Biochemist: The target is a bacterial XRE family transcriptional regulator: MIRIPSNRTPPHPGEMLLEEFLIPMNLTQRDLADAIHVPYQHINGIVNGRCNITPSTALRLPKFFGMSADFWMNVQVRWDSFYEILDKN

The starting nanobody, numbered sequentially along its chain, is: QVQLQESGGGLVQSGGSLRLSCAASRNISEIAIMGWYRQAPGNQRELVASIINGGYTNYVDSVKGRFTISRDIAENTVYLQMNSLNPEDTAVYYCKGGVPSGADYFYYWGKGTQVTVSS

Co-folded model of the target and the binder:
């Protein structure tokens, strides 16, 4: 999955992490957890949509990948905002 | 928008070497993941090697020890050094870059460069 149409549910941060980062780098969830020094269960929870990205993880991911520090928080906020809009409507 | 342009393909004998280049129209530090993919006739496009902006590299098993992905930030270019080539490496090689922007993630592909390895 490369992109999700704008008229659908935005991707959960875990879907973004798995599909757009882990798979293209042939990295397992355990490889990533080890590389950024977080528990495997935390990464697994994020990837499976059971956990939000914490601020700590949101800051570690961009350091590992070499990307903008705010990307993962932006993805999480978009996800949270989508559900807030659905709940209020 | 990012434009990617591959070069360096050609015809080479088995056991030979080629170096592919992927030149980017923007600073490659803005591209989170750069990857080389290849597609042989009748096959799906497959990952060959990838590199993140933080320096981590990945290779598929069939090319480990023979291919090296690298980048030159000053030249805005990602390279694929291909050694010990064999006919099974014959394919069109594509460069792909992923760019985060806000909460979105955009992909860009190059046009491809043909690599042909004769026996």
């Amino acid at each position: 999955m490369i992109r999700i149409p704008s008229n659908r549910t935005p991707p959960h941060p875990g879907e973004m992490l798995l599909e757009e980062f882990l798979i293209p780098m042939n990295l397992t969830q355990r490889d990533l957890a080890d590389a950024i020094h977080v528990p495997y269960q935390h990464i697994n929870g994020i990837v499976n949509g059971r956990c939000n990205i914490t601020p700590s993880t949101a800051l570690r991911l961009p350091k590992f990948f070499g990307m903008s520090a705010d990307f993962w928080m932006n993805v999480q906020v978009r996800w949270d905002s989508f559900y807030e809009i659905l709940d209020k409507n | 928008q990012v434009q990617l342009q591959e070069s360096g393909g050609g015809l080479v004998q088995s056991g030979g070497s080629l170096r592919l280049s992927c030149a980017a129209s923007r600073n490659i530090s803005e591209i989170a993941i750069m990857g080389w993919y290849r597609q042989a006739p009748g096959n799906q496009r497959e990952l060959v090697a990838s590199i993140i902006n933080g320096g981590y590299t990945n290779y598929v098993d069939s090319v480990k020890g023979r291919f090296t992905i690298s980048r030159d930030i000053a030249e805005n270019t990602v390279y694929l050094q291909m050694n010990s080539l064999n006919p099974e490496d014959t394919a069109v090689y594509y460069c792909k870059g992923g760019v985060p922007s806000g909460a979105d993630y955009f992909y860009y592909w190059g046009k491809g460069t043909q690599v042909t390895v004769s026996s």

How does it sit?

Structural biologist: All structures and binding effects here are computed; no binder was made or measured. The binder's I33 and CDR2 cover a hydrophobic patch formed by target F21, M25, F64 and F65, with N53 and G54 hydrogen-bonding to F65's backbone. In CDR3, P100 meets target M67 and F71, Y105 lies against target M16, E20, F21 and F71, and D104 forms a salt bridge with target R78.

Biochemist: With that as the baseline, is the mutant with I52->F, N53->Q, Y56->N and Y107->H stronger or weaker?

Structural biologist: Neither; predicted binding is about equal, so the baseline stays. F52 keeps isoleucine's partners, and H107 hydrogen-bonds to target E20. However, positions 53 and 54 lose their backbone bonds to target F65, and N56 only grazes the patch tyrosine covered. Gains and losses may cancel.

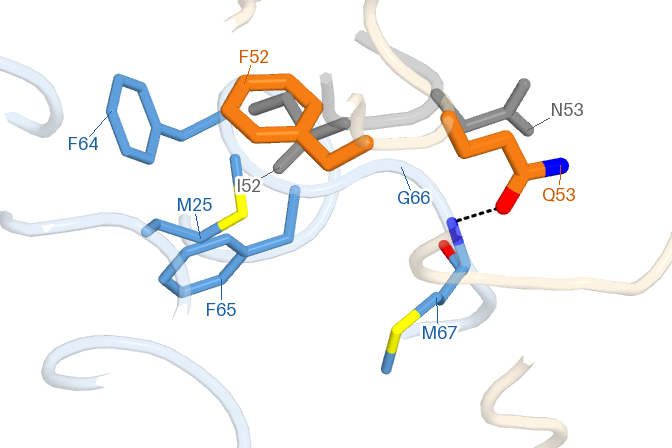
I52->F and N53->Q near target M25, F64, F65 and G66, with old side chains gray, new ones orange and target residues blue. Dashes in these pictures mark polar contacts in a single prediction; a bond that most other predictions lack is treated as absent in the text.

Biochemist: Do I52->V and Y56->V together gain or lose affinity?

Structural biologist: They likely lose it, and no reliable pose emerges. Both original residues rest on target M25 and F64, so shortening both may leave that patch poorly covered.

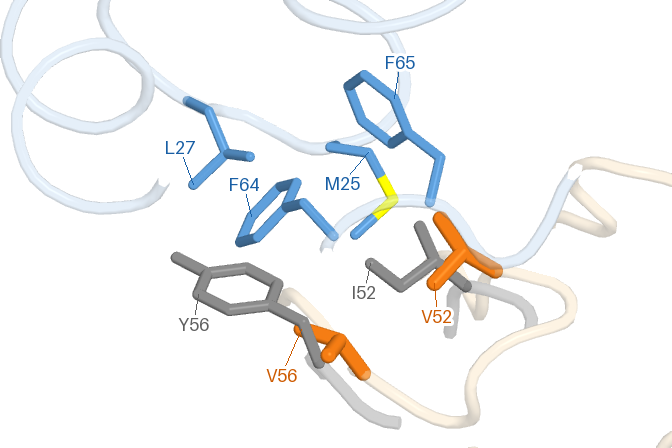
I52->V and Y56->V near target M25, L27, F64 and F65.

Biochemist: Do I52->Y, Y59->H, G102->R and F106->Y make a better or worse binder?

Structural biologist: A far worse one, by prediction, with no dependable placement. Tyrosine could crowd the patch I52 occupies, and arginine at 102 could be repelled by target R78, but neither is tested alone.

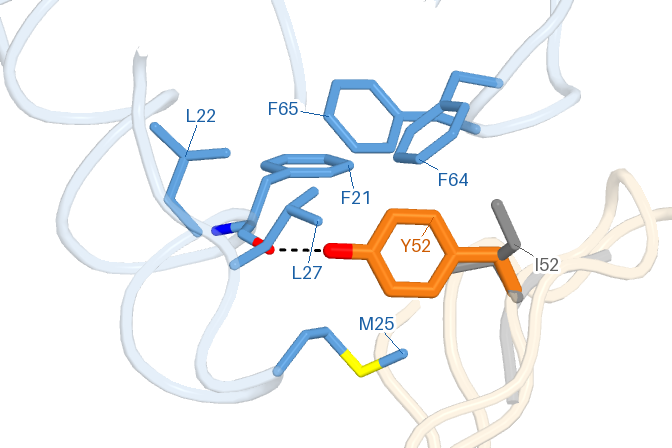
I52->Y near target F21, M25, F64 and F65.

Biochemist: True or false: I51->W, G54->I, P100->D and G102->Q would outperform the baseline.

Structural biologist: False; the mutant is predicted to do far worse, and its pose is uncertain. Aspartate puts charge where proline touched hydrophobic target M67 and F71, and isoleucine may crowd the backbone pairing at 54. Both are possible causes.

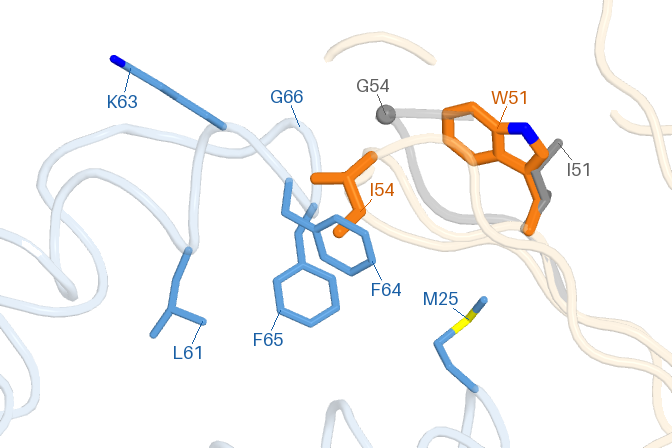
G54->I and I51->W overlaid on the earlier pose, near target M25, F64 and F65.

Biochemist: Is the mutant with A32->V, G54->A, Y56->R and G102->Y stronger or weaker?

Structural biologist: Stronger, as modelled, and it becomes the baseline. V32 sits against target F21 and M67, which alanine hardly reached. A54 retains its backbone bond to target F65 and adds packing there. R56 keeps only target F64, while Y102 makes little contact. The added nonpolar packing may help, though no single substitution can claim the credit.

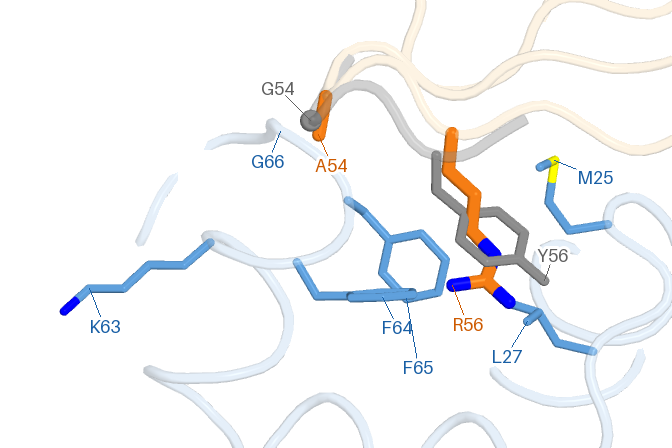
Y56->R and G54->A near target M25, K63, F64 and F65.

Biochemist: Does I52->T gain or lose affinity?

Structural biologist: It likely gains, and is carried forward. Threonine touches target M25 and F65 just as isoleucine did. A compact, branched side chain may fit this baseline more comfortably, but the contacts don't explain the gain.

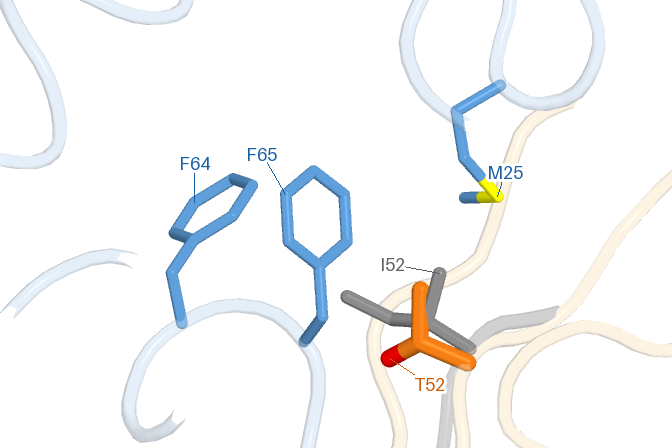
I52->T near target M25, F64 and F65.

Biochemist: Better or worse with S50->Y, T52->Q, N58->D and S101->T?

Structural biologist: Far worse in the prediction, without a trustworthy pose. The small S50 hydrogen-bonds to target P24's backbone, which a bulky tyrosine probably cannot reproduce. Positions 52 and 58 also bring a longer polar chain and a charge beside target M25.

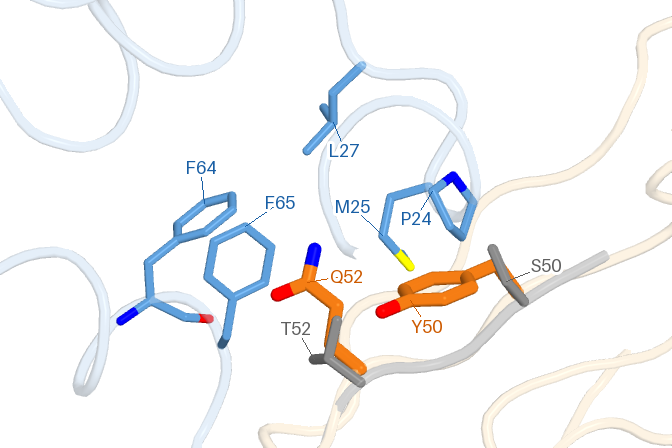
T52->Q and S50->Y overlaid on the earlier pose, near target P24, M25 and F65.

Biochemist: True or false: Y108->W would beat the baseline.

Structural biologist: False; it is predicted to fall far short, with no convincing pose. Y108 has no consistent target contact, so the interface offers no explanation. The larger ring might disturb CDR3's shape.

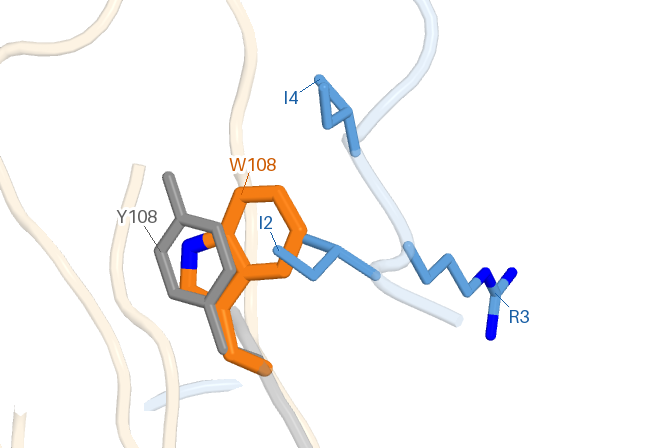
Y108->W overlaid on the earlier pose, near target I2, R3 and I4.

Biochemist: Stronger or weaker with A103->V and Y107->W?

Structural biologist: Much weaker, as computed. V103 still meets target N74, V75 and R78 but loses the backbone bond to R78. W107 trades target R3 for E20 and P24, while the binder's S50 and Y102 lose hydrogen bonds. The new packing apparently cannot compensate.

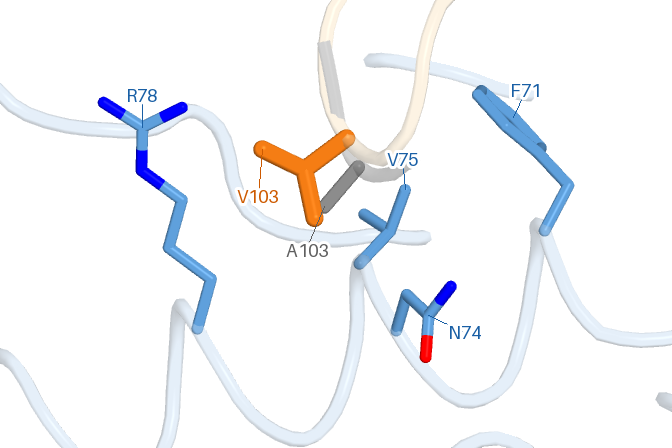
A103->V near target N74, V75 and R78.

Biochemist: Do P100->T and A103->W gain or lose affinity?

Structural biologist: They likely lose it. W103 keeps alanine's contacts and adds target I2, but T100 holds only target F71, giving up M67, and V32 slips off target F65. Proline may matter for both its nonpolar ring and its rigidity.

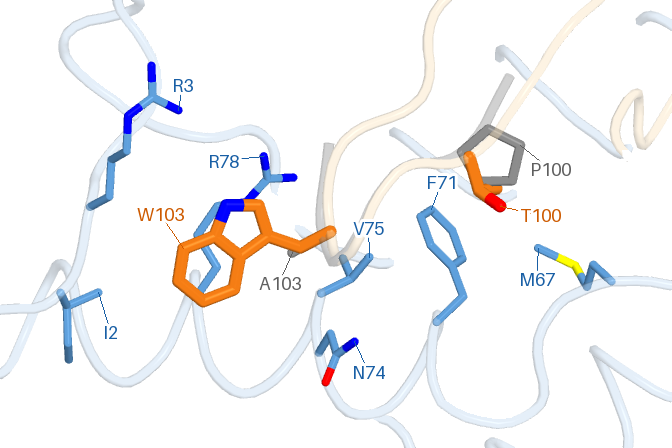
A103->W and P100->T near target I2, M67, F71 and R78.

Biochemist: And P100->V with A103->T, better or worse?

Structural biologist: Predicted to be far worse, with no settled pose. Both bring branching next to the backbone, which may distort the stretch of loop lying on target M67, F71 and R78. Their effects can't be separated.

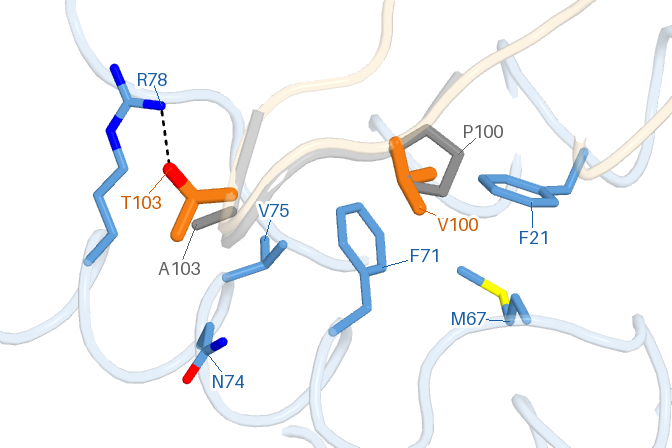
A103->T and P100->V near target M67, F71, N74 and R78.

Biochemist: True or false: I33->V would outperform the baseline.

Structural biologist: False; modelled binding is far weaker. Isoleucine spans target F21 and M25, whereas valine, one carbon shorter, reaches only F21. That extra reach seems important for filling the hydrophobic patch.

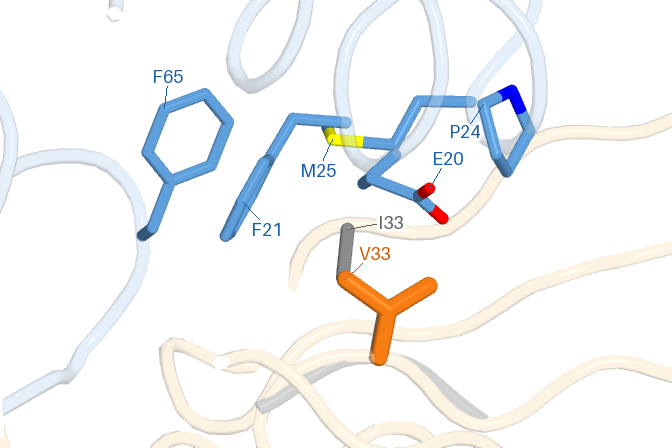
I33->V near target F21 and M25.

Biochemist: Is the mutant with I51->W and Y105->I stronger or weaker?

Structural biologist: Weaker, by prediction. Position 51 only brushes target M25 either way. I105 keeps target E20 and F21 but loses M16, suggesting that tyrosine's length is useful. Contacts shift elsewhere too: the binder's L47 gains some, while V32 leaves target F21 and F65.

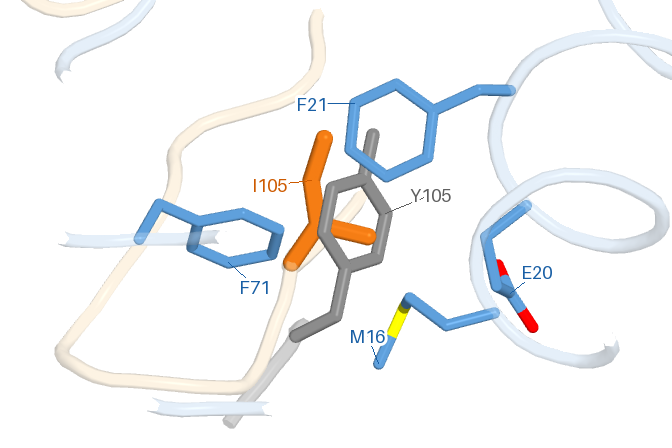
Y105->I near target M16, E20 and F21.

Biochemist: Do K96->Y and Y105->K gain or lose affinity?

Structural biologist: They likely lose a great deal, and the placement is unreliable. K96 only skims target E20. Lysine at 105 might pair with that glutamate, but it would probably cover target M16 and F21 less well than a ring.

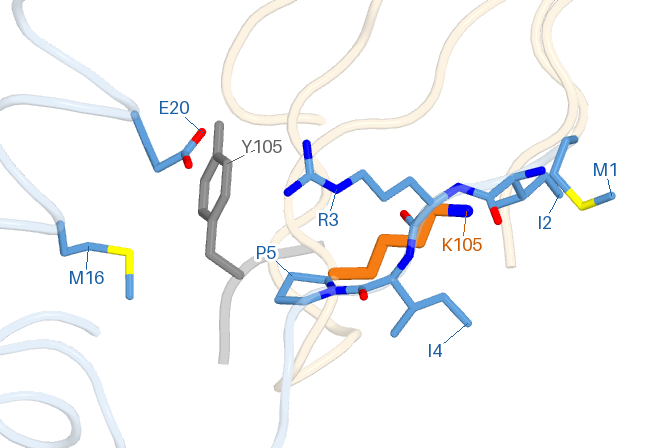
Y105->K overlaid on the earlier pose, near target M16 and E20.

Biochemist: Better or worse with Y102->V and Y107->T?

Structural biologist: Better, as predicted, and this becomes the baseline. V102 keeps the backbone bond to target N74 that Y102 makes in the preceding baseline, and packs against target I2 instead of N74. T107 gives up target R3 and just grazes E20. Large rings seem unnecessary here, though either substitution could drive the gain.

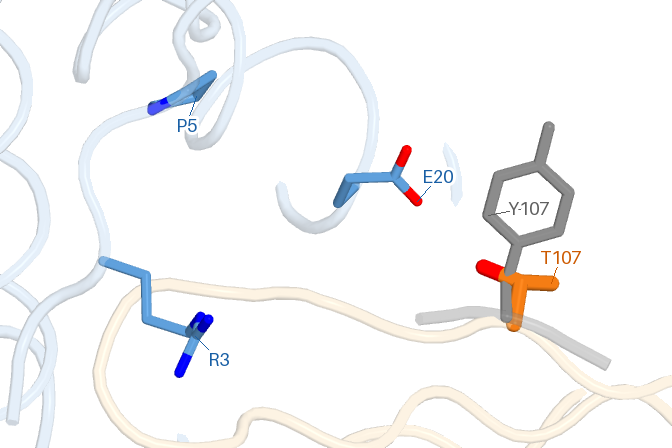
Y107->T near target R3, P5 and E20.

Biochemist: True or false: T57->V with S101->E would beat the baseline.

Structural biologist: False; it is expected to bind less well. Before and after, 57 scarcely touches target M25, and 101 scarcely touches target F71. Y105 even gains contact with F71, so the contacts leave the decline unexplained.

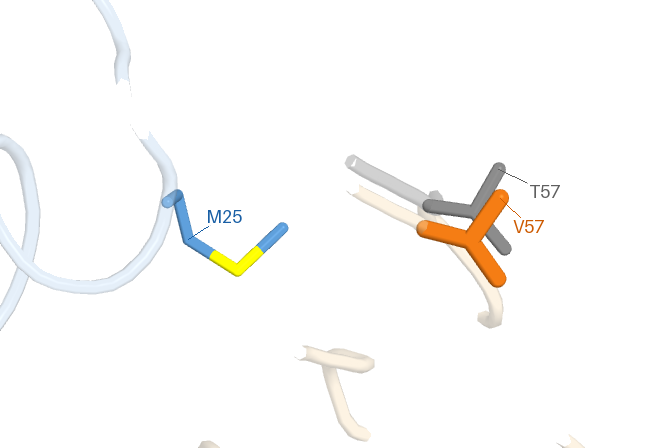
T57->V near target M25.

Biochemist: Is V32->N stronger or weaker?

Structural biologist: Far weaker, as modelled. Valine nestles among target F21, F65 and M67, whereas the polar asparagine hardly engages them. The binder's N53 also loses its hydrogen bonds to target F65 and G66, despite new contacts around target P24 and N26. V32 may therefore help seat CDR2.

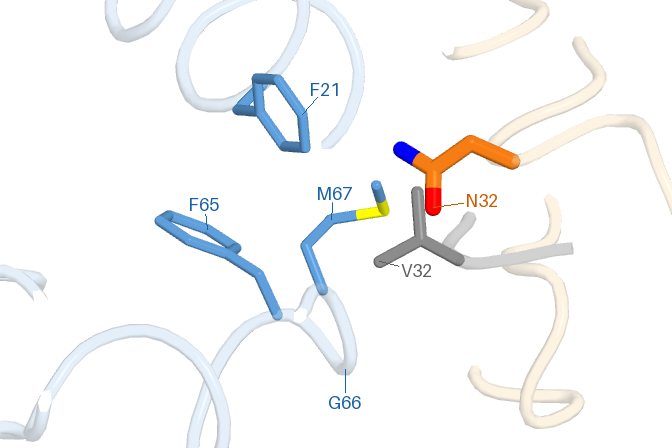
V32->N near target F21, F65 and M67.

Biochemist: Do N58->F and S101->N gain or lose affinity?

Structural biologist: They likely lose it. F58 adds target N26 to its M25 contact, and N101 remains marginal at target F71. A54 loses its packing on target F65, which might outweigh the additions, but the cause is unclear.

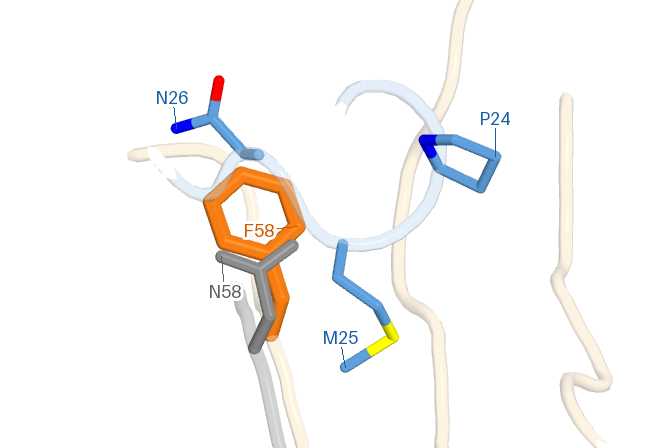
N58->F near target P24, M25 and N26.

Biochemist: Which design is best overall?

Structural biologist: The one carrying A32->V, I52->T, G54->A, Y56->R, G102->V and Y107->T. It is predicted to bind far better than the start, with a confidently modelled interface: QVQLQESGGGLVQSGGSLRLSCAASRNISEIVIMGWYRQAPGNQRELVASITNAGRTNYVDSVKGRFTISRDIAENTVYLQMNSLNPEDTAVYYCKGGVPSVADYFTYWGKGTQVTVSS

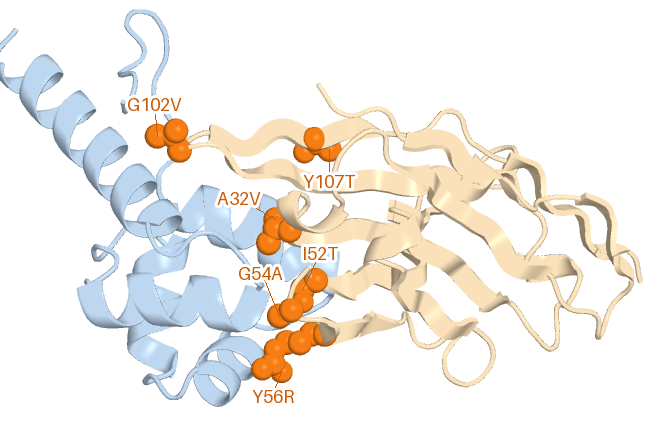
The final complex, target pale blue and binder pale orange, with side chains that differ from the start as orange spheres.

Biochemist: What does this target want from a binder?

Structural biologist: The predictions favor closely fitted nonpolar side chains on the target's F21, M25, F65 and M67 patch: valine at binder position 32 and isoleucine at 33. In CDR2 they favor threonine at 52, with S50, N53 and a small residue at 54 hydrogen-bonding to the target's backbone. Single substitutions support the choices at 32, 33 and 52; the rest lean on combined changes and contacts.

In CDR3, the favored design keeps P100 on target M67 and F71, and Y105's ring on target M16, E20 and F21. V102 and A103 make backbone bonds to target N74 and R78, and D104, never varied, supplies the salt bridge to R78.

The predictions argue against a polar residue at 32, a shorter one at 33, tryptophan at 108, and combinations replacing P100, A103 or Y105. Extra bulk often adds contacts without improving predicted binding, so fit and intact backbone hydrogen bonds appear to be the better guide.